Notebook: nanobody mutants against a DUF4031 domain-containing protein

The target is a DUF4031 domain-containing protein from Propionibacteriales, possibly one domain of a longer chain. Its binding site poses a mixed chemical problem. Greasy and aromatic target residues (Val14, Leu17, Trp21, Leu41, Trp45) lie close to polar Thr58 and Thr61, acidic Asp56 and basic Arg13. A binder must cover the first group without leaving the second unsatisfied. Every structure and every effect on binding given here was computed from models; none has been tested at the bench. Residues are numbered sequentially along each chain.

Target sequence: MTVYVDDYRTEARVGHLTARWSHLMADSVAELVAFAGRLGLQPAWLQDKPGGVHFDVTDPTRTEAIRLGAVPIRCRSEEWRRVVDEARQQHSGPRRPRRYPVEPG

The binder is a nanobody. In the starting model, its Leu32 covered target Val14 and Leu17, its Gln30 hydrogen-bonded around Asp56, Thr58 and Thr61, and its third loop, from Val97 to Pro101, lay across Trp21, Trp45 and Asp56.

Starting binder sequence: EVQLVESGGGLVQPGGSLRLSCTASGMIIQLLSTGWYRQAPGNQRELAATISSDGSTNYADSVKGRFTISRDKNTVYLQMNSLKPEDTAVYYCHLVVPYSPSSGATYWGQGTQVTVSS

The predicted pose of the binder on its target:
């Protein structure tokens, strides 16, 4: 049972301030929420999106996640694609029509 | 849940000093900005001072040179020197905690009274 954090680290502006953001994902929503709680992230901040269930984390939070045992994964790697595909399957919203999970783009 | 504990307010004579403190609950949080707003009776809440995660500071013109904001981990301090009756207000601790690139939470303390009078 594993929690992952990618290296997206993309800048976004919040007001006049800037932060770099990555994605925290896991093998299940329950694991993700439990791990995020250890980081001080609130359950209500969970991003339940068709693109994959995740938390958005800033660079300092990413560093702490790795210290606590999250596995760093490189964006666009094979492992990243498998983790993102799993995160997409965790989405609770409507899915029409259903995708076949092993078909590459 | 994020909780804020404020302290340091009170009654002081003009020219005096006070030091406010505000401690966020003892969790690691995605803090972008923290600081103090104030509200005098009959007025709107206004910025007094903020400090960003990169250490940069912002002060209202009315307090520049007299107030100093600083942060140590989960605690933010406001050192208020050369206090004037016009500084009388309820001072509120304020946190900006983004939780996605486009969304964030803002947290306010319950306020601490600062009264400057002869």
């Amino acid at each position: 049972m594993t929690v992952y954090v990618d290296d997206y680290r993309t800048e976004a502006r919040v007001g006049h301030l800037t932060a770099r953001w990555s994605h925290l994902m896991a093998d299940s929503v329950a694991e993700l929420v439990a791990f995020a709680g250890r980081l001080g992230l609130q359950p209500a901040w969970l991003q339940d999106k068709p693109g994959g269930v995740h938390f958005d984390v800033t660079d300092p939070t990413r560093t702490e996640a790795i210290r606590l045992g999250a596995v760093p994964i490189r964006c666009r790697s094979e492992e990243w694609r498998r983790v993102v595909d799993e995160a997409r399957q965790q989405h609770s919203g409507p899915r029409r029509p259903r995708r076949y999970p092993v078909e590459p783009g | 849940e994020v909780q804020l504990v404020e302290s340091g307010g009170g009654l002081v004579q003009p020219g005096g000093s006070l030091r406010l403190s505000c401690t966020a609950s003892g969790m690691i949080i995605q803090l972008l900005s923290t600081g103090w707003y104030r509200q005098a009776p009959g007025n709107q809440r206004e910025l007094a001072a903020t400090i960003s995660s990169d250490g940069s500071t912002n002060y209202a013109d009315s307090v520049k040179g007299r107030f100093t904001i600083s942060r140590d981990k989960n605690t933010v301090y406001l050192q208020m020197n050369s206090l004037k009756p016009e500084d009388t207000a309820v001072y509120y601790c304020h946190l900006v905690v983004p939780y996605s690139p486009s969304s964030g939470a803002t947290y306010w303390g319950q306020g601490t009274q600062v009264t400057v009078s002869s």

1. The first mutant combined L32T, S52N and S100Y. In the incumbent, binder Leu32 lay on target Val14 and Leu17, Ser52 touched Leu17, and Ser100 sat against Asp56. With L32T, S52N and S100Y in place, the binder was predicted to bind the target less readily, and the incumbent stayed. The new model was too uncertain to read contacts from. One likely cost was trading greasy Leu32 for a smaller, more polar threonine beside two greasy target residues, though the three mutations were not separated.

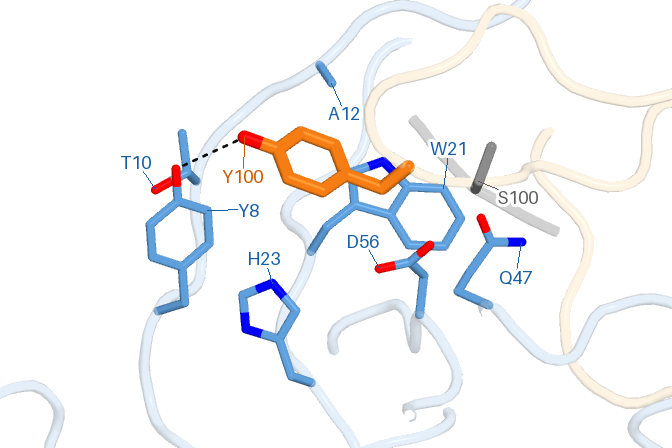
S100Y in close-up, with the old side chain gray, the new one orange and target residues including Trp21, Gln47 and Asp56 blue. Each close-up shows one of several predicted models, with close polar atoms joined by dashes; the text goes by what most predictions agree on, which may be fewer bonds.

2. The next mutant carried G104R alone. Binder Gly104 had made no steady contact with the target. Mutant G104R: predicted affinity gain. It became the incumbent, carrying Arg104 forward. The arginine lightly brushed target Val14 and Gly15, while binder Tyr107 settled on Trp45 and Met27 let go of Gly40. A long side chain probably offered reach that glycine lacks.

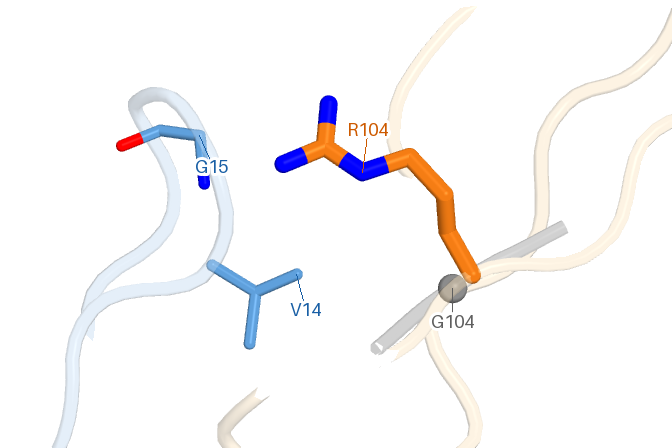
G104R in close-up, with target Val14 and Gly15.

3. D54N was tried next. Binder Asp54 had no steady partner on the target. If I had to sum up D54N in a word, it would be neutral, by prediction; the incumbent kept Asp54. The new asparagine rested on target Leu17, but a polar amide probably gains little from a greasy neighbor.

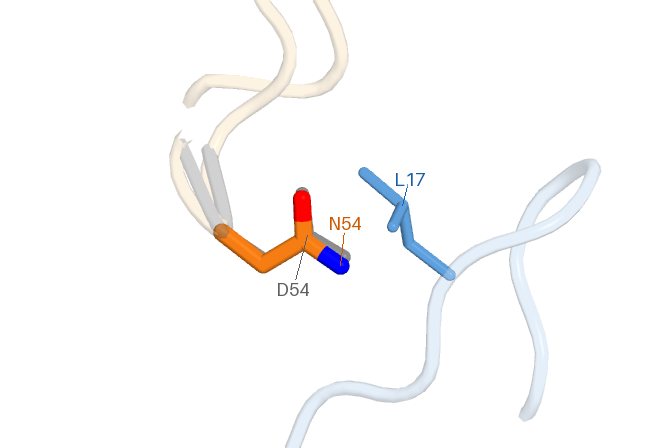
D54N in close-up, with the old binder laid onto the new pose and target Leu17 drawn.

4. This mutant joined D54N with S100W and P101I. Binder Asp54 had no steady contact, Ser100 sat against target Asp56, and Pro101 touched Trp21, Asp56 and Gly105. With all three mutations, the binder was predicted to bind far less readily, and none was kept. No contacts could be read with confidence. Since D54N alone had been neutral, suspicion fell on the other two, perhaps because both put greasy bulk near an acidic residue.

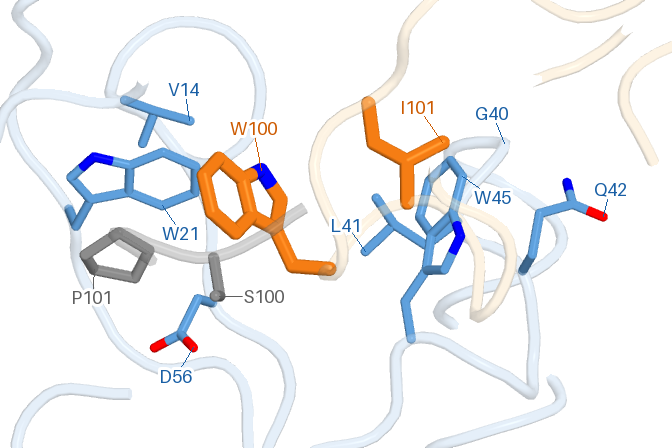
S100W and P101I in close-up, with the mutant laid onto the earlier pose and target residues including Trp21, Trp45 and Asp56.

5. Q30L, Y99G and P101K came together. Binder Gln30 hydrogen-bonded to the backbone of target Thr58 and to Thr61, Tyr99 lay on Trp45, and Pro101 touched Trp21, Asp56 and Gly105. Mutant Q30L, Y99G, P101K: a large predicted affinity loss. The incumbent stood. The model gave no trustworthy contacts. Leucine cannot replace glutamine's side-chain hydrogen bonds, which may explain part of the loss, but the shares of the three mutations remain unknown.

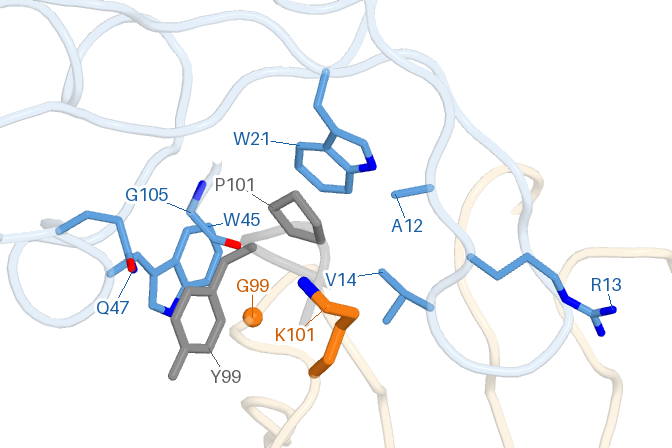
Y99G and P101K in close-up, with the mutant laid onto the earlier pose and target residues including Trp21, Trp45 and Gln47.

6. S100T was made alone. Binder Ser100 touched only Asp56 of the target. If I had to sum up S100T in a word, it would be better, as a prediction, and Thr100 joined Arg104 in the incumbent. Threonine kept Asp56 and added Gln47 and Gly105. Its extra methyl group, gained without losing the hydroxyl, probably supplied the added contact.

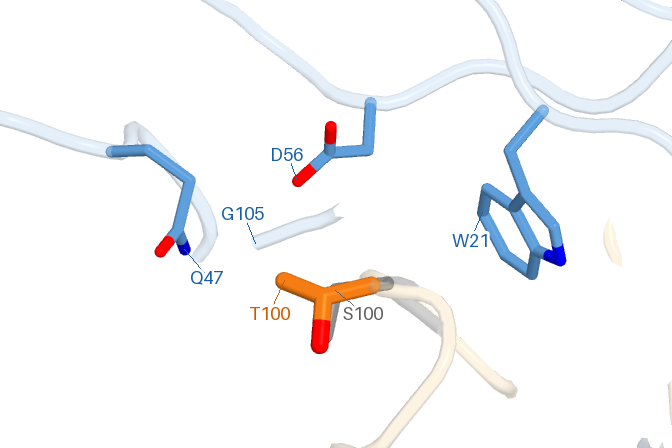
S100T in close-up, with target Trp21, Gln47, Asp56 and Gly105.

7. The next set was P98L, R104A and A105P. Binder Pro98 lay on target Val14 and Trp21, Arg104 hydrogen-bonded to the backbone of Arg13 and lay along Val14, and Ala105 touched Trp45. With these mutations, the binder was predicted to bind less readily, and the incumbent was unchanged. Leu98 held both of proline's partners, Ala104 only grazed Val14, and Pro105 found nothing steady. Met27 reached Leu39 and Gly40 and Gln30 reached Val57, while Leu32 left Val14. Losing arginine's hydrogen bond was a plausible cost, but not an isolated one.

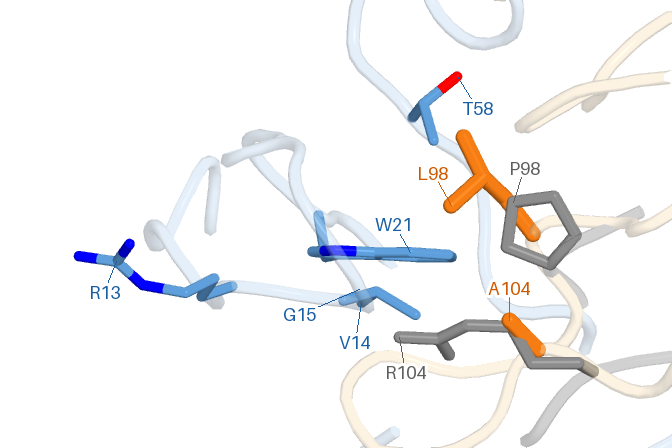
P98L and R104A in close-up, with target residues including Arg13, Val14 and Trp21.

8. I29Y, T100L and P101Y followed as one mutant. Binder Ile29 touched target Thr61 and Glu64, Thr100 touched Gln47, Asp56 and Gly105, and Pro101 touched Trp21, Asp56 and Pro104. Mutant I29Y, T100L, P101Y: a large predicted affinity loss, with nothing carried forward. The new contacts were unreadable. Replacing threonine's hydroxyl with a greasy side chain near Asp56 may have hurt, though any of the three could be responsible.

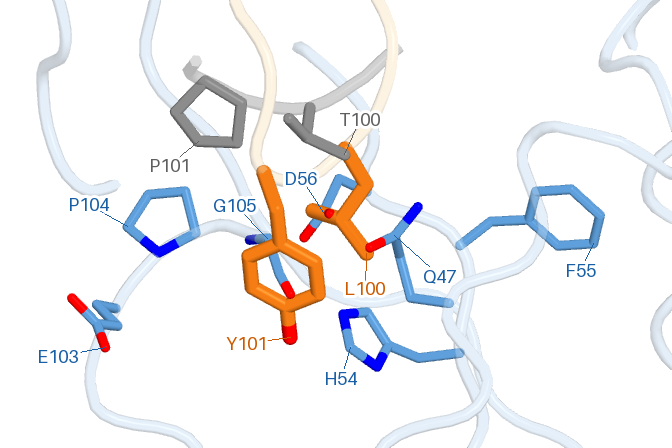
T100L and P101Y in close-up, with the mutant laid onto the earlier pose and target residues including Gln47, Asp56 and Pro104.

9. T100V tested that position alone. Binder Thr100 touched target Gln47, Asp56 and Gly105. If I had to sum up T100V in a word, it would be worse, as predicted; threonine stayed. Valine kept Gln47 and Asp56 but lost Gly105. The two side chains are nearly the same size, so the likely culprit was a methyl group in place of a hydroxyl beside an acid.

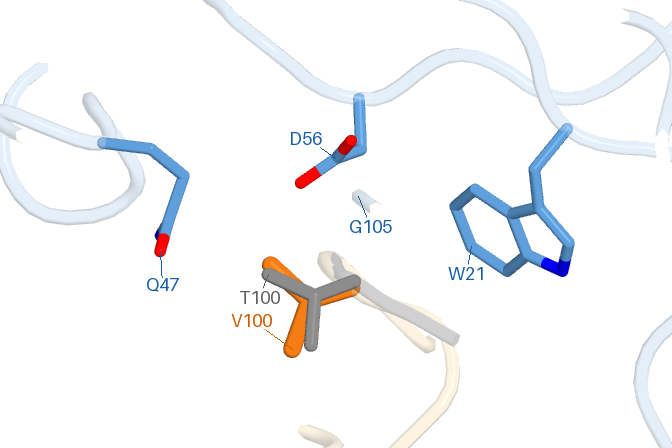
T100V in close-up, with target Trp21, Gln47, Asp56 and Gly105.

10. P98A, Y99T and T100S were made together. Binder Pro98 covered target Val14 and Trp21, Tyr99 lay on Trp45, and Thr100 touched Gln47, Asp56 and Gly105. With the three in place, the binder was predicted to bind more readily, and Ala98, Thr99 and Ser100 entered the incumbent beside Arg104. Ala98 and Thr99 kept their predecessors' partners; Ser100 kept only Asp56. The backbone of Val2 gained a hydrogen bond to Gln42, and Ile29 gained Gly40 and Leu41, while Gln30 lost its packing against Thr61 and Arg104 left Val14. The new contacts away from the mutations may have helped, but the trial could not say which mutation mattered.

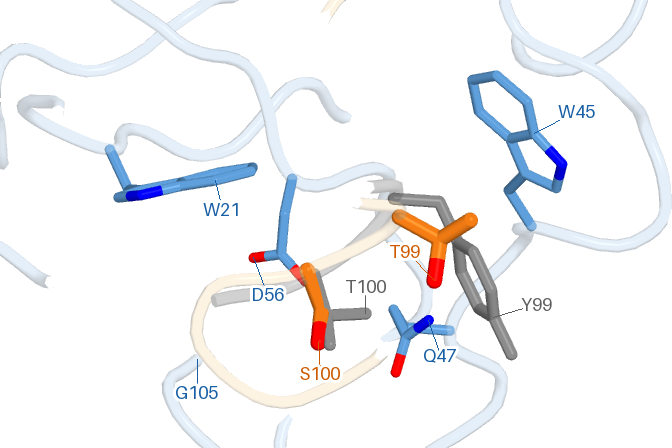
Y99T and T100S in close-up, with target residues including Trp45, Gln47 and Asp56.

11. S100T was then repeated in the new background. Binder Ser100 touched target Asp56. Mutant S100T: predicted affinity parity, so serine stayed. Threonine held Asp56 and added Gln47, but the backbone hydrogen bond from Glu1 to Gln42 disappeared. That loss may have offset the gain, suggesting that threonine's benefit depends on its surroundings.

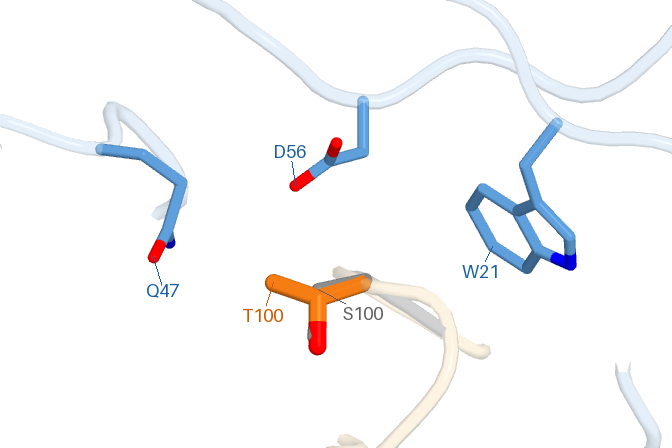
S100T in close-up in the newer background, with target Trp21, Gln47 and Asp56.

12. L32W, D54P and R104M were combined. Binder Leu32 covered target Val14 and Leu17, Asp54 grazed His16, and Arg104 grazed Val14 and Gly15. If I had to sum up L32W, D54P, R104M in a word, it would be worse, by prediction, and the incumbent held. The whole pose shifted. Trp32 only skimmed Thr58 and Thr61, Pro54 had no steady partner, and Met104 lay on Val14. Ile28 reached Leu39 and Leu31 reached Pro60 and Thr61, but Glu1 and Val2 lost their backbone bonds to Gln42, and Ile29 lost Gly40. Tryptophan may simply be too large for leucine's place, although the mutations were not tested apart.

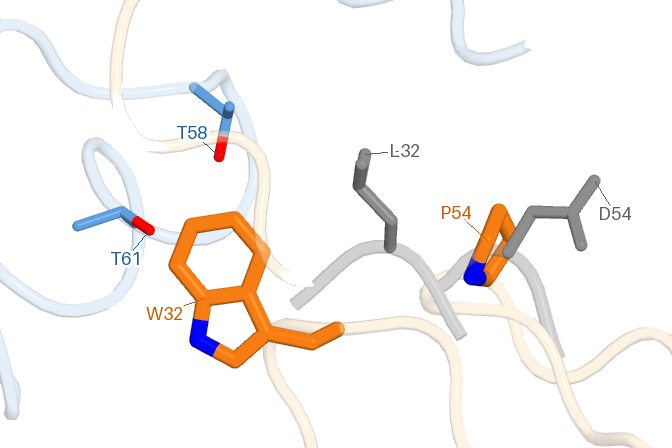
L32W and D54P in close-up, with the old binder laid onto the new pose and target Thr58 and Thr61 drawn.

13. T99R was a single mutation. Binder Thr99 lay against target Trp45. With T99R, the binder was predicted to bind less readily, and threonine was retained. Arg99 still met Trp45, and Met27 and Ile29 picked up Leu39, but Tyr107 lost Trp45. The larger, charged side chain may have displaced that aromatic contact.

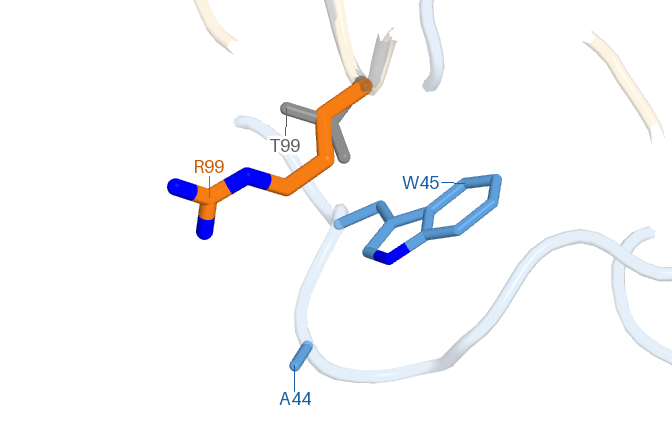
T99R in close-up, with target Ala44 and Trp45.

14. A98L was next. Binder Ala98 touched target Val14 and Trp21. Mutant A98L: predicted affinity parity, and alanine stayed. Leucine kept both partners. Elsewhere, Met27 gained Leu39, Gln30 gained Thr61 and Asp54 gained Leu17, while Val2 lost its bond to Gln42, Gln30 lost Trp21 and Leu32 lost Leu17. Gains and losses probably canceled.

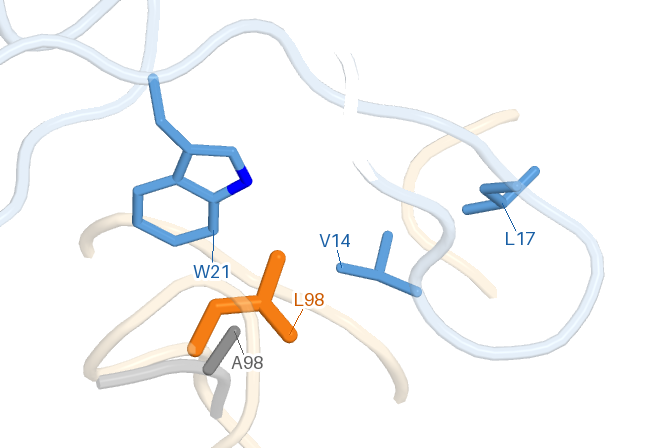
A98L in close-up, with target Val14, Leu17 and Trp21.

15. S100G removed a side chain. Binder Ser100 had touched target Asp56. If I had to sum up S100G in a word, it would be neutral, as a prediction; serine stayed. Gly100 grazed Val14, Trp21 and Asp56, while Ala105 replaced Tyr107 on Trp45. Serine's small side chain probably contributed little here.

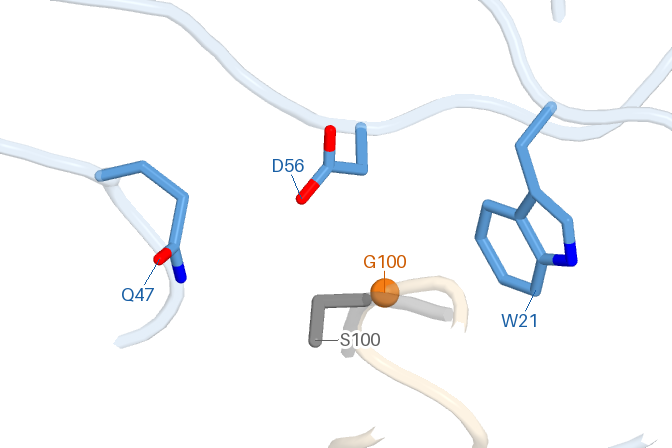
S100G in close-up, with target Trp21, Gln47 and Asp56.

16. V96L changed a binder residue, Val96, that had no steady contact with the target. With V96L, the binder was predicted to bind as before, and valine stayed. Leu96 made no steady contact either, though Ile29 reached Leu39 and Arg104 reached Val14. Exchanging one greasy residue for another away from the target probably changed little.

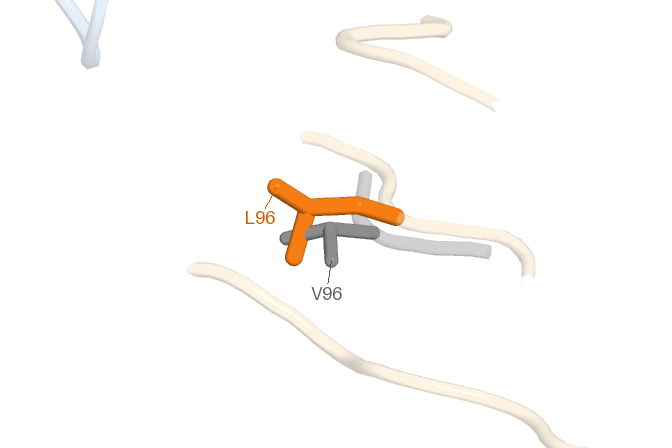
V96L in close-up, with no target residue near enough to be drawn.

The best design overall was the mutant from paragraph 10. It differs from the start by P98A, Y99T and G104R, with serine back at position 100. It was predicted to bind far better than the starting design, with moderate confidence in its modeled interface.

Final binder sequence: EVQLVESGGGLVQPGGSLRLSCTASGMIIQLLSTGWYRQAPGNQRELAATISSDGSTNYADSVKGRFTISRDKNTVYLQMNSLKPEDTAVYYCHLVVATSPSSRATYWGQGTQVTVSS

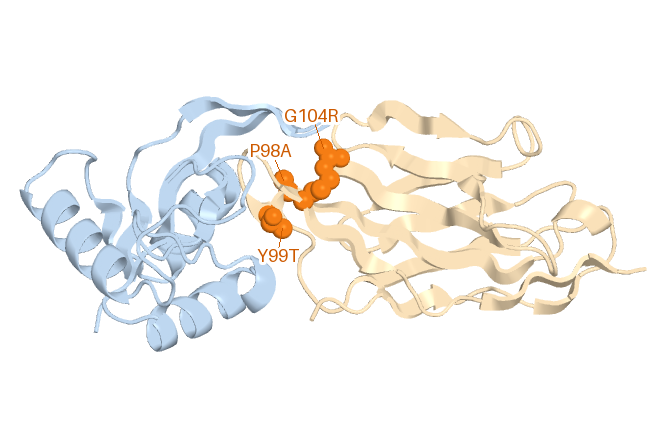
The whole final complex, with the target pale blue, the binder pale orange and the side chains that differ from the start shown as orange spheres.

What this target wants, as far as the predictions go, is a snug, mostly small-chained third loop with greasy and hydrogen-bonding support around it. At binder position 98, a compact greasy residue suits target Val14 and Trp21; alanine and leucine scored alike. At 99, threonine is favored over arginine against Trp45. At 100, beside Asp56, small residues serve: serine and glycine were equivalent, threonine helped or was neutral depending on background, and valine was worse. Pro101 is best left alone, since every set that replaced it was far worse, though it was never tested singly. Arg104 is favored over glycine, and both sets that removed it lost ground. In the first loop, keeping Gln30 for its hydrogen bonds and Leu32 for Val14 and Leu17 is the cautious choice, again on evidence from combined mutations. Positions 54 and 96 tolerated mild changes. The predictions advise against greasy bulk near Asp56 and added charge against Trp45.